Nanobody substitutions against a PRC-barrel domain protein

The target is a PRC-barrel domain-containing protein from Alphaproteobacteria, and the sequence used may be a single domain of it.

Target sequence: MTDVMAKPHQLIASDRVEGTAVRRPNGDRIGHIERLMIDKVTGKVSYAILSFGGFLGMGTNLLPLPWARLTYNTRFEAYQLDIDDEELRHAPSFRADKDFDWGDRSQEAELHRYYGIPPYWGGF

Starting nanobody (VHH): QVQLQESGGGLVQAGGSLRLSCAVSGITFSSYDYYWYRQAPGKQRELVAIIRSSGRTNYADSAKGRFTISRDNTKNTVYLQMDNLKPEDTAVYYCNAEDKYGQYWGQGTQVTVSS

Folding the sequences together gives this model.
């Protein structure tokens, strides 16, 4: 008898996205998704906030990551991010005990310039 | 102290079998997901097999049908049964334990498959 395959779908519950691992293509763990930043008007996900900070959780960094940089890997059941150590080290980030100023569009523009992702505001 | 100690590696002829073990201490064994990675000389490390705390498993394409990951919660041990070994499977094999907050690595065990 052949195996019966479950029907695939493209949806994930938002509370399941939070806590999902983020991995390099080779499977190495980078961190996990701490939360999503959703455009409250359009309902689209603009950023994932990546929690990484390897050493004993001390000094954990939060990295706003444009959603377009992530793909879902069904083999790993995780989000995949193709980023090398230098790109990760220099990425715009903030400490867990401080807030990112989402009211300052210039900081968001810097994120989009860094990652080469067109802004979600201003039309395309 | 969290410790993951791999064993069971060695030299084997192509077509043969080995069973790797990873003895785990210093954490609540049943609460973790476990991974086997491998790294061949001159290559990037790659994920080979996954076993979740639920018991669900996943495999890299290179391992499907030949390798079986398992866990024994009474012995706090993770296993990788490797069958029909090929020279391409020659690598250092690493055990890894992971939860939401972080991960722990073993020291690795060498597997060498001769033709």
């Amino acid at each position: 008898m052949t195996d019966v395959m479950a029907k695939p779908h493209q949806l994930i519950a938002s509370d399941r996205v939070e806590g999902t691992a983020v991995r390099r293509p080779n499977g190495d763990r980078i961190g996990h998704i701490e939360r999503l930043m959703i455009d409250k008007v359009t309902g689209k996900v603009s950023y994932a906030i990546l929690s990484f900070g390897g050493f004993l959780g001390m000094g954990t960094n939060l990295l706003p990551l444009p959603w377009a940089r992530l793909t879902y890997n069904t083999r790993f059941e995780a989000y995949q991010l193709d980023i090398d150590d230098e790109e990760l080290r220099h990425a715009p980030s903030f400490r867990a005990d401080k807030d990112f100023d989402w009211g300052d569009r210039s900081q968001e523009a810097e994120l989009h310039r860094y990652y080469g992702i067109p802004p979600y505001w201003g039309g395309f | 102290q969290v410790q993951l100690q791999e064993s069971g590696g060695g030299l084997v002829q192509a077509g043969g079998s080995l069973r790797l073990s990873c003895a785990v201490s210093g954490i609540t064994f049943s609460s973790y997901d476990y991974y086997w990675y491998r790294q061949a000389p001159g290559k990037q490390r790659e994920l080979v097999a996954i076993i979740r705390s639920s018991g669900r498993t996943n495999y890299a394409d290179s391992a499907k049908g030949r390798f079986t990951i398992s866990r024994d919660n009474t012995k706090n041990t993770v296993y990788l049964q490797m069958d029909n070994l090929k020279p391409e499977d020659t690598a250092v094999y690493y055990c890894n334990a992971e939860d939401k907050y972080g991960q722990y690595w073993g020291q690795g065990t060498q597997v060498t498959v001769s033709s």

The site spans strands and loops of the target. One stretch includes Arg23, Asn26, Gly27, Asp28, Arg29 and His32, and another places the aromatic Phe76 between the charged Arg75 and Glu77. The nanobody meets this surface with both its CDR loops and its framework. Numbering is sequential along each chain and follows no antibody scheme.

Every structure and binding outcome here comes from computation, not measurement. Each mutant is made from, and compared with, the parent sequence, meaning the best design up to that point.

1. Introduced into the binder, Q103Y gives a lower predicted affinity. Gln103 in CDR3 only grazes target Arg29, and the tyrosine finds no lasting contact. So small a change at the interface does not explain the decline. Gln103 is kept.

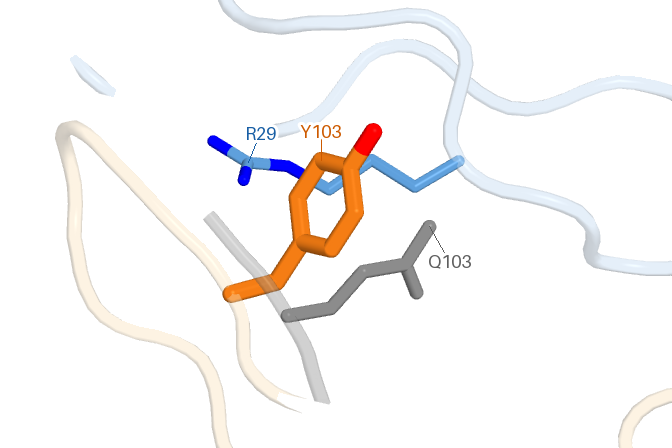
Q103Y near target Arg29, with the old side chain in gray, the new one in orange and the target in blue. Each close-up shows one of several predicted models, with close polar atoms joined by dashes; only those that persist from model to model count as bonds in the text.

2. The R56E mutant is predicted to be a weaker binder than the parent sequence. Arg56 in CDR2 forms a salt bridge with target Glu77, whereas glutamate puts a negative charge beside that same carboxylate. Trading attraction for repulsion is the likely cost, and Arg56 stays.

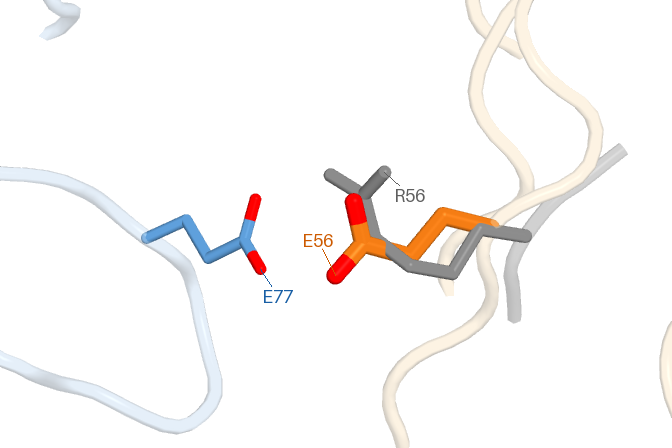
R56E with target Glu77.

3. For R52Y+E98Y, the prediction is a severe impairment of binding. In the parent sequence, CDR2 Arg52 pairs with target Glu77 and hydrogen-bonds to the backbone of target Phe76, while CDR3 Glu98 forms salt bridges with target Arg23 and Arg29. The mutant cannot be placed reliably on the target, so its contacts are unknown. Removing complementary charges from both stretches of the site may be responsible, but the substitutions cannot be judged separately. Both are dropped.

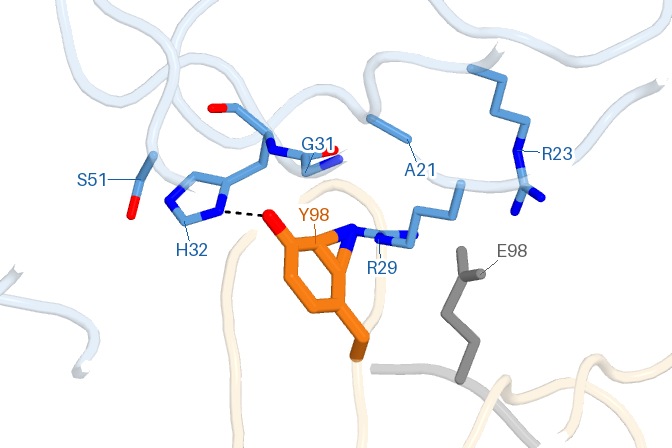
E98Y with target residues including Arg23, Arg29 and His32.

4. The consequence of N58L+K100I for complex formation is a predicted gain. In CDR2, Asn58 only brushes target Arg75 and Glu77, whereas leucine rests against target Phe76 and Glu77. Binder Ala60 also comes to lie against that phenylalanine. In CDR3, Ile100 retains the backbone hydrogen bond that lysine makes to target Arg29, adds another to target His32 and touches target Gly19. Better nonpolar cover for the aromatic ring and a closer CDR3 fit are both plausible causes, and this mutant does not distinguish them. Both substitutions enter the parent sequence.

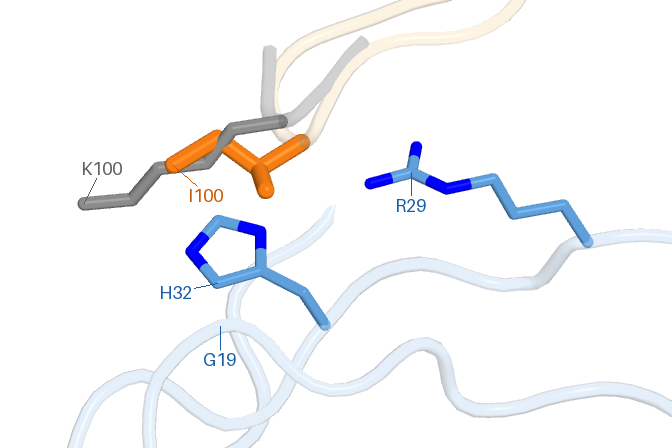
K100I with target Gly19, Arg29 and His32.

5. When R56D+E98Q is introduced into the parent sequence, modelled binding declines. Binder Asp56 lacks the arginine's salt bridge to target Glu77 and lies against target Met1 instead. Binder Gln98 hydrogen-bonds to target Arg23 and still leans on target Arg29, but a neutral amide cannot form the glutamate's salt bridges. Lost charge pairing at either position could account for the result, and neither substitution is kept.

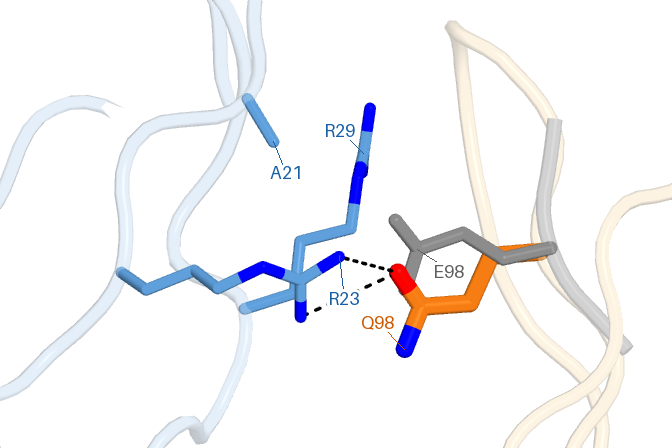
E98Q with target Ala21, Arg23 and Arg29.

6. Placed in CDR2, L58K+Y59W gives a much lower predicted affinity. Lys58 gains a salt bridge with target Glu77 but gives up the leucine's contact with target Phe76, and binder Ala60 loses touch with that ring too. Binder position 59 is marginal to the interface as either tyrosine or tryptophan. The contacts point toward the uncovered phenylalanine, although an effect of the bulky tryptophan cannot be excluded. The parent sequence is unchanged.

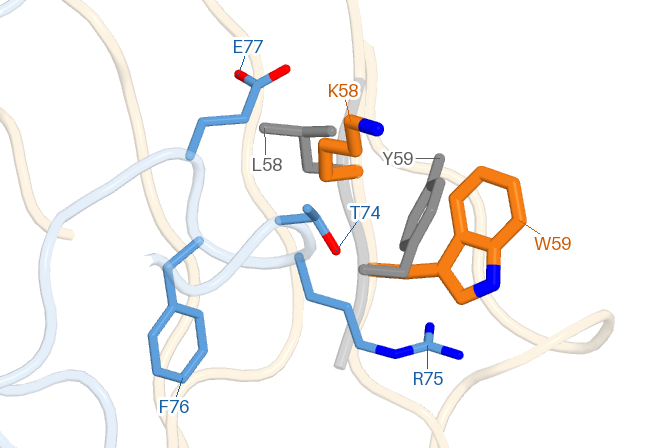
L58K+Y59W with target Thr74, Arg75, Phe76 and Glu77.

7. The Q103E mutant is computed to be neither stronger nor weaker than the parent sequence. A glutamate in CDR3 could in principle pair with target Arg29, but like the glutamine it only skims that residue, and no salt bridge forms. Gln103 remains.

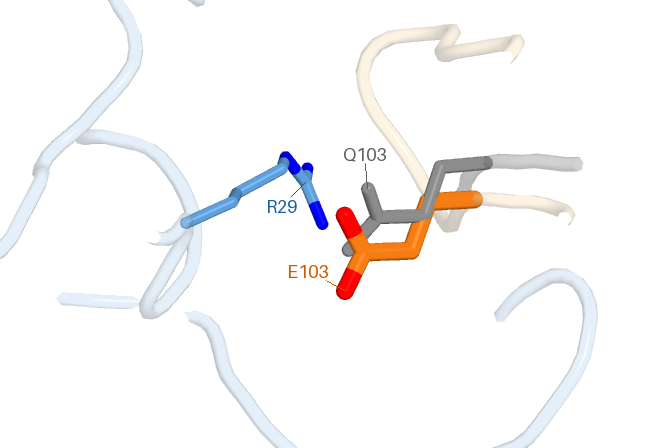
Q103E with target Arg29.

8. For R52N+S54I, the expected effect on binding is a large impairment. Asparagine is shorter than binder Arg52 and has no charge to offer target Glu77, while its CDR2 neighbour Ser54 has no stable target contact to lose. The model finds no dependable arrangement for the mutant complex. Loss of the arginine is a reasonable suspect, but isoleucine might also disturb the loop. Neither is carried forward.

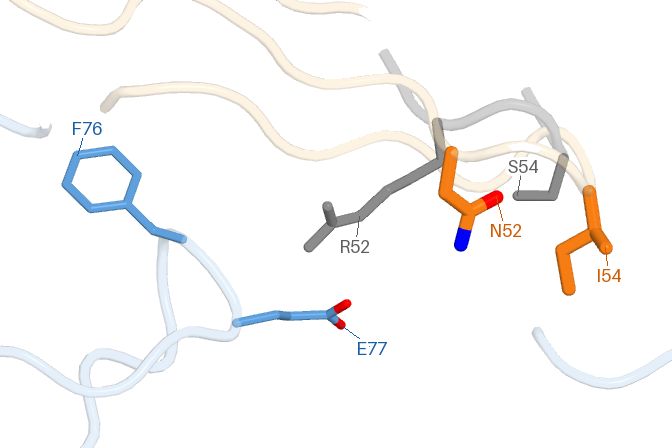
R52N+S54I with target Phe76 and Glu77.

9. The consequence of L58K alone is a large loss in predicted binding, so the tryptophan of mutant 6 is not needed for such a drop. Binder Lys58 again forms a salt bridge with target Glu77 and here also lies along target Arg75, but it leaves target Phe76. Framework Lys64 also ends up near the like-charged target Arg75. A surface salt bridge, which must compete with water, appears to be a poor replacement for leucine against an aromatic ring. Leu58 is retained.

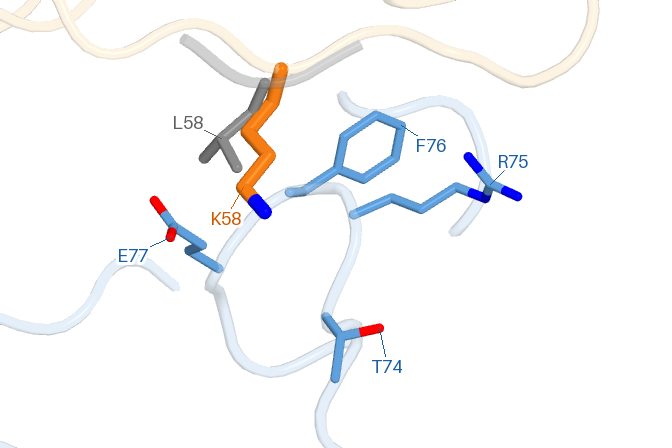
L58K with target Thr74, Arg75, Phe76 and Glu77.

10. When I50R is introduced, modelled binding declines sharply. Ile50 in CDR2 sits against target Phe76, and the arginine mutant yields no trustworthy placement from which to read contacts. A long, charged side chain probably fits badly among the nonpolar groups around that ring. Ile50 stays.

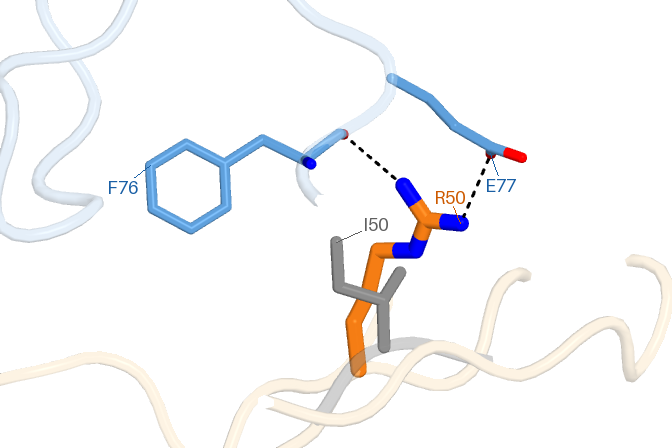
I50R with target Phe76 and Glu77.

11. Introduced into CDR1, Y35P gives an improved predicted affinity. Tyr35 lies against target Arg23 and hydrogen-bonds to it, whereas proline makes no persistent contact. Elsewhere, framework Tyr37 gains contact with target Asp28, and framework Leu47 with target Arg23. On the other hand, binder Glu98 loses its salt bridge to target Arg29, and binder Lys64 approaches the positive charge of target Arg75. Removing the large ring may let the framework settle closer, though these mixed changes do not fully explain the gain. Pro35 joins the parent sequence.

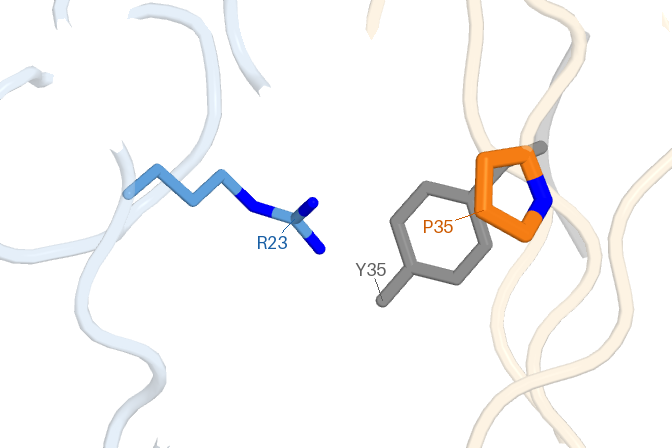
Y35P with target Arg23.

12. The Y34M mutant is predicted to bind about as well as the parent sequence. Neither side chain at this CDR1 position engages the target consistently, and binder Gln103 slips off target Arg29 at no evident cost. Tyr34 is kept.

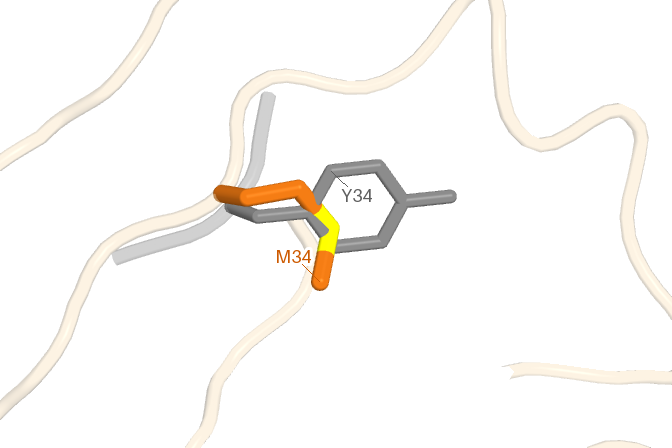
Y34M, with no target residue near enough to be drawn.

13. For R52Y alone, the prediction is impaired binding. Binder Tyr52 preserves the hydrogen bond to the backbone of target Phe76 but cannot form the salt bridge with target Glu77, and binder Arg56 no longer fits closely against that glutamate. Binder Lys64 moves away from target Arg75, which does not make up the difference. This suggests that the charge of Arg52 matters beyond its hydrogen bond, and the arginine stays.

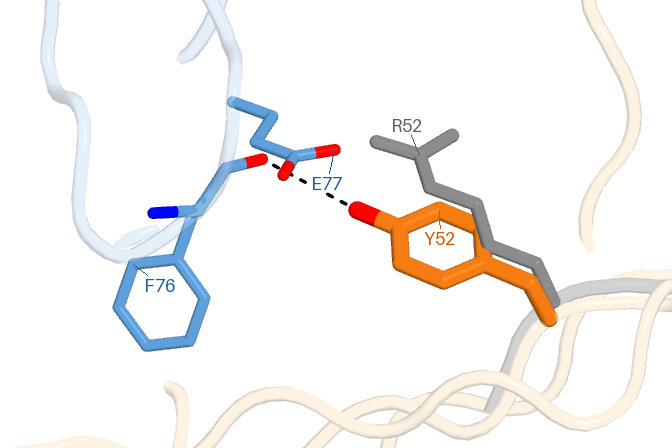
R52Y with target Phe76 and Glu77.

14. E98Q+G102N makes no clear difference to predicted complex formation. Binder Gln98 replaces the salt bridge to target Arg23 with a hydrogen bond and rests on target Arg29. Further along CDR3, Asn102 just reaches target Phe55, where glycine has no regular contact. Binder Tyr101 meets target His32, and binder Gln103 leaves target Arg29. Either the charge at position 98 is dispensable in this parent sequence or the new contacts offset its loss. The pair is not adopted.

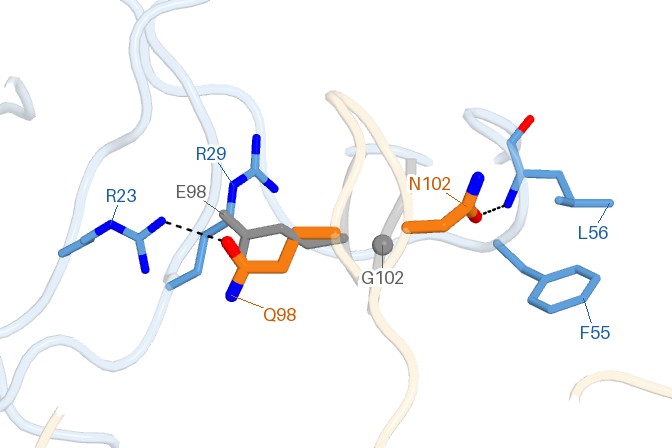
E98Q+G102N with target Arg23, Arg29, Phe55 and Leu56.

15. When Y104E is introduced, computed binding holds steady. Neither tyrosine nor glutamate at this CDR3 position has a lasting partner on the target, which probably explains why so different a side chain is tolerated. Tyr104 remains.

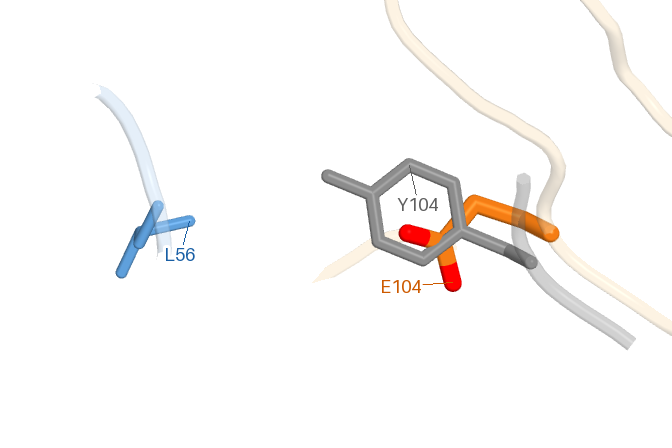
Y104E with target Leu56.

16. Restoring the starting residue with I100K leaves the predicted affinity about the same. In the current parent sequence, binder Ile100 simply rests against target His32. Lysine does so too and adds backbone hydrogen bonds to target Arg29 and His32, while binder Arg52 loses its bond to the backbone of target Phe76. This hints that Leu58 supplies the gain in mutant 4, although Pro35 has since changed the background. Ile100 is kept.

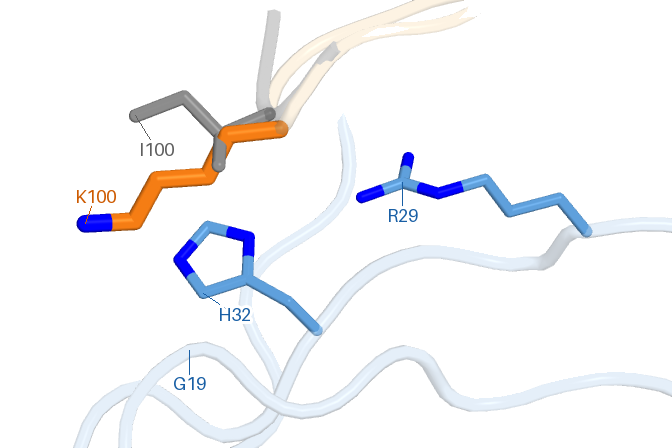
I100K with target Gly19, Arg29 and His32.

17. The I100T mutant is modelled as neither the stronger nor the weaker binder. Threonine keeps the isoleucine's contact with target His32 and makes backbone hydrogen bonds to target Arg29 and His32. Nonpolar, charged and small polar residues thus fare alike here, suggesting that the path of the CDR3 backbone matters more than the side chain. The parent sequence stands.

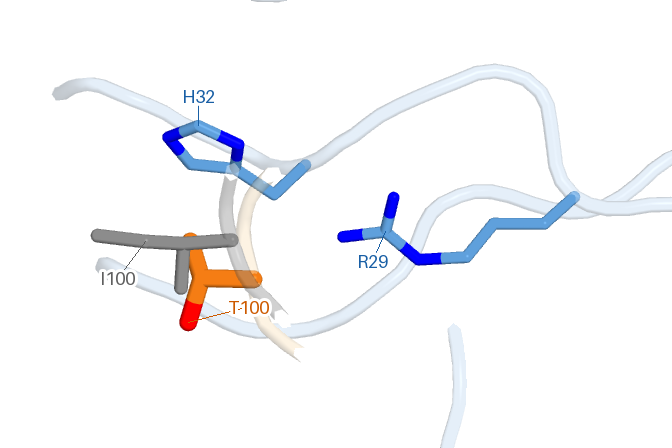
I100T with target Arg29 and His32.

The best design overall is mutant 11, which carries Y35P+N58L+K100I. It is predicted to bind far better than the starting nanobody, with moderate confidence in the modelled interface.

Final sequence: QVQLQESGGGLVQAGGSLRLSCAVSGITFSSYDYPWYRQAPGKQRELVAIIRSSGRTLYADSAKGRFTISRDNTKNTVYLQMDNLKPEDTAVYYCNAEDIYGQYWGQGTQVTVSS

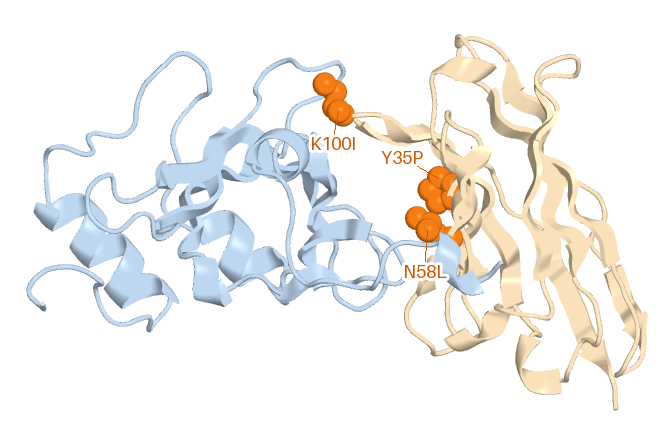
The whole final complex, with the target in pale blue, the binder in pale orange and side chains that differ from the start as orange spheres.

The predictions favor a binder that surrounds target Phe76 with nonpolar side chains, here Leu47, Ile50, Leu58 and Ala60, and meets target Glu77 with arginines at positions 52 and 56. They disfavor a long, positively charged residue at binder position 50 or 58, even when it gains a salt bridge. They also disfavor an acid at 56, loss of the charge at 52 and, for unclear reasons, tyrosine at 103.

Along target Arg23 to Asp28, the modelled interface relies largely on framework Tyr37, Arg45 and Leu47, while framework Asp61 pairs with target Arg75. None of these is tested by substitution. Proline is favored over tyrosine at binder position 35. Binder Glu98 complements target Arg23 and is the safer choice there, although glutamine is tolerated alongside Pro35 and Asn102. Binder positions 34, 100 and 104 accept the alternatives tried, so the predictions leave room for variation there, provided the nonpolar contacts and charge pairs at target Phe76 and Glu77 are preserved.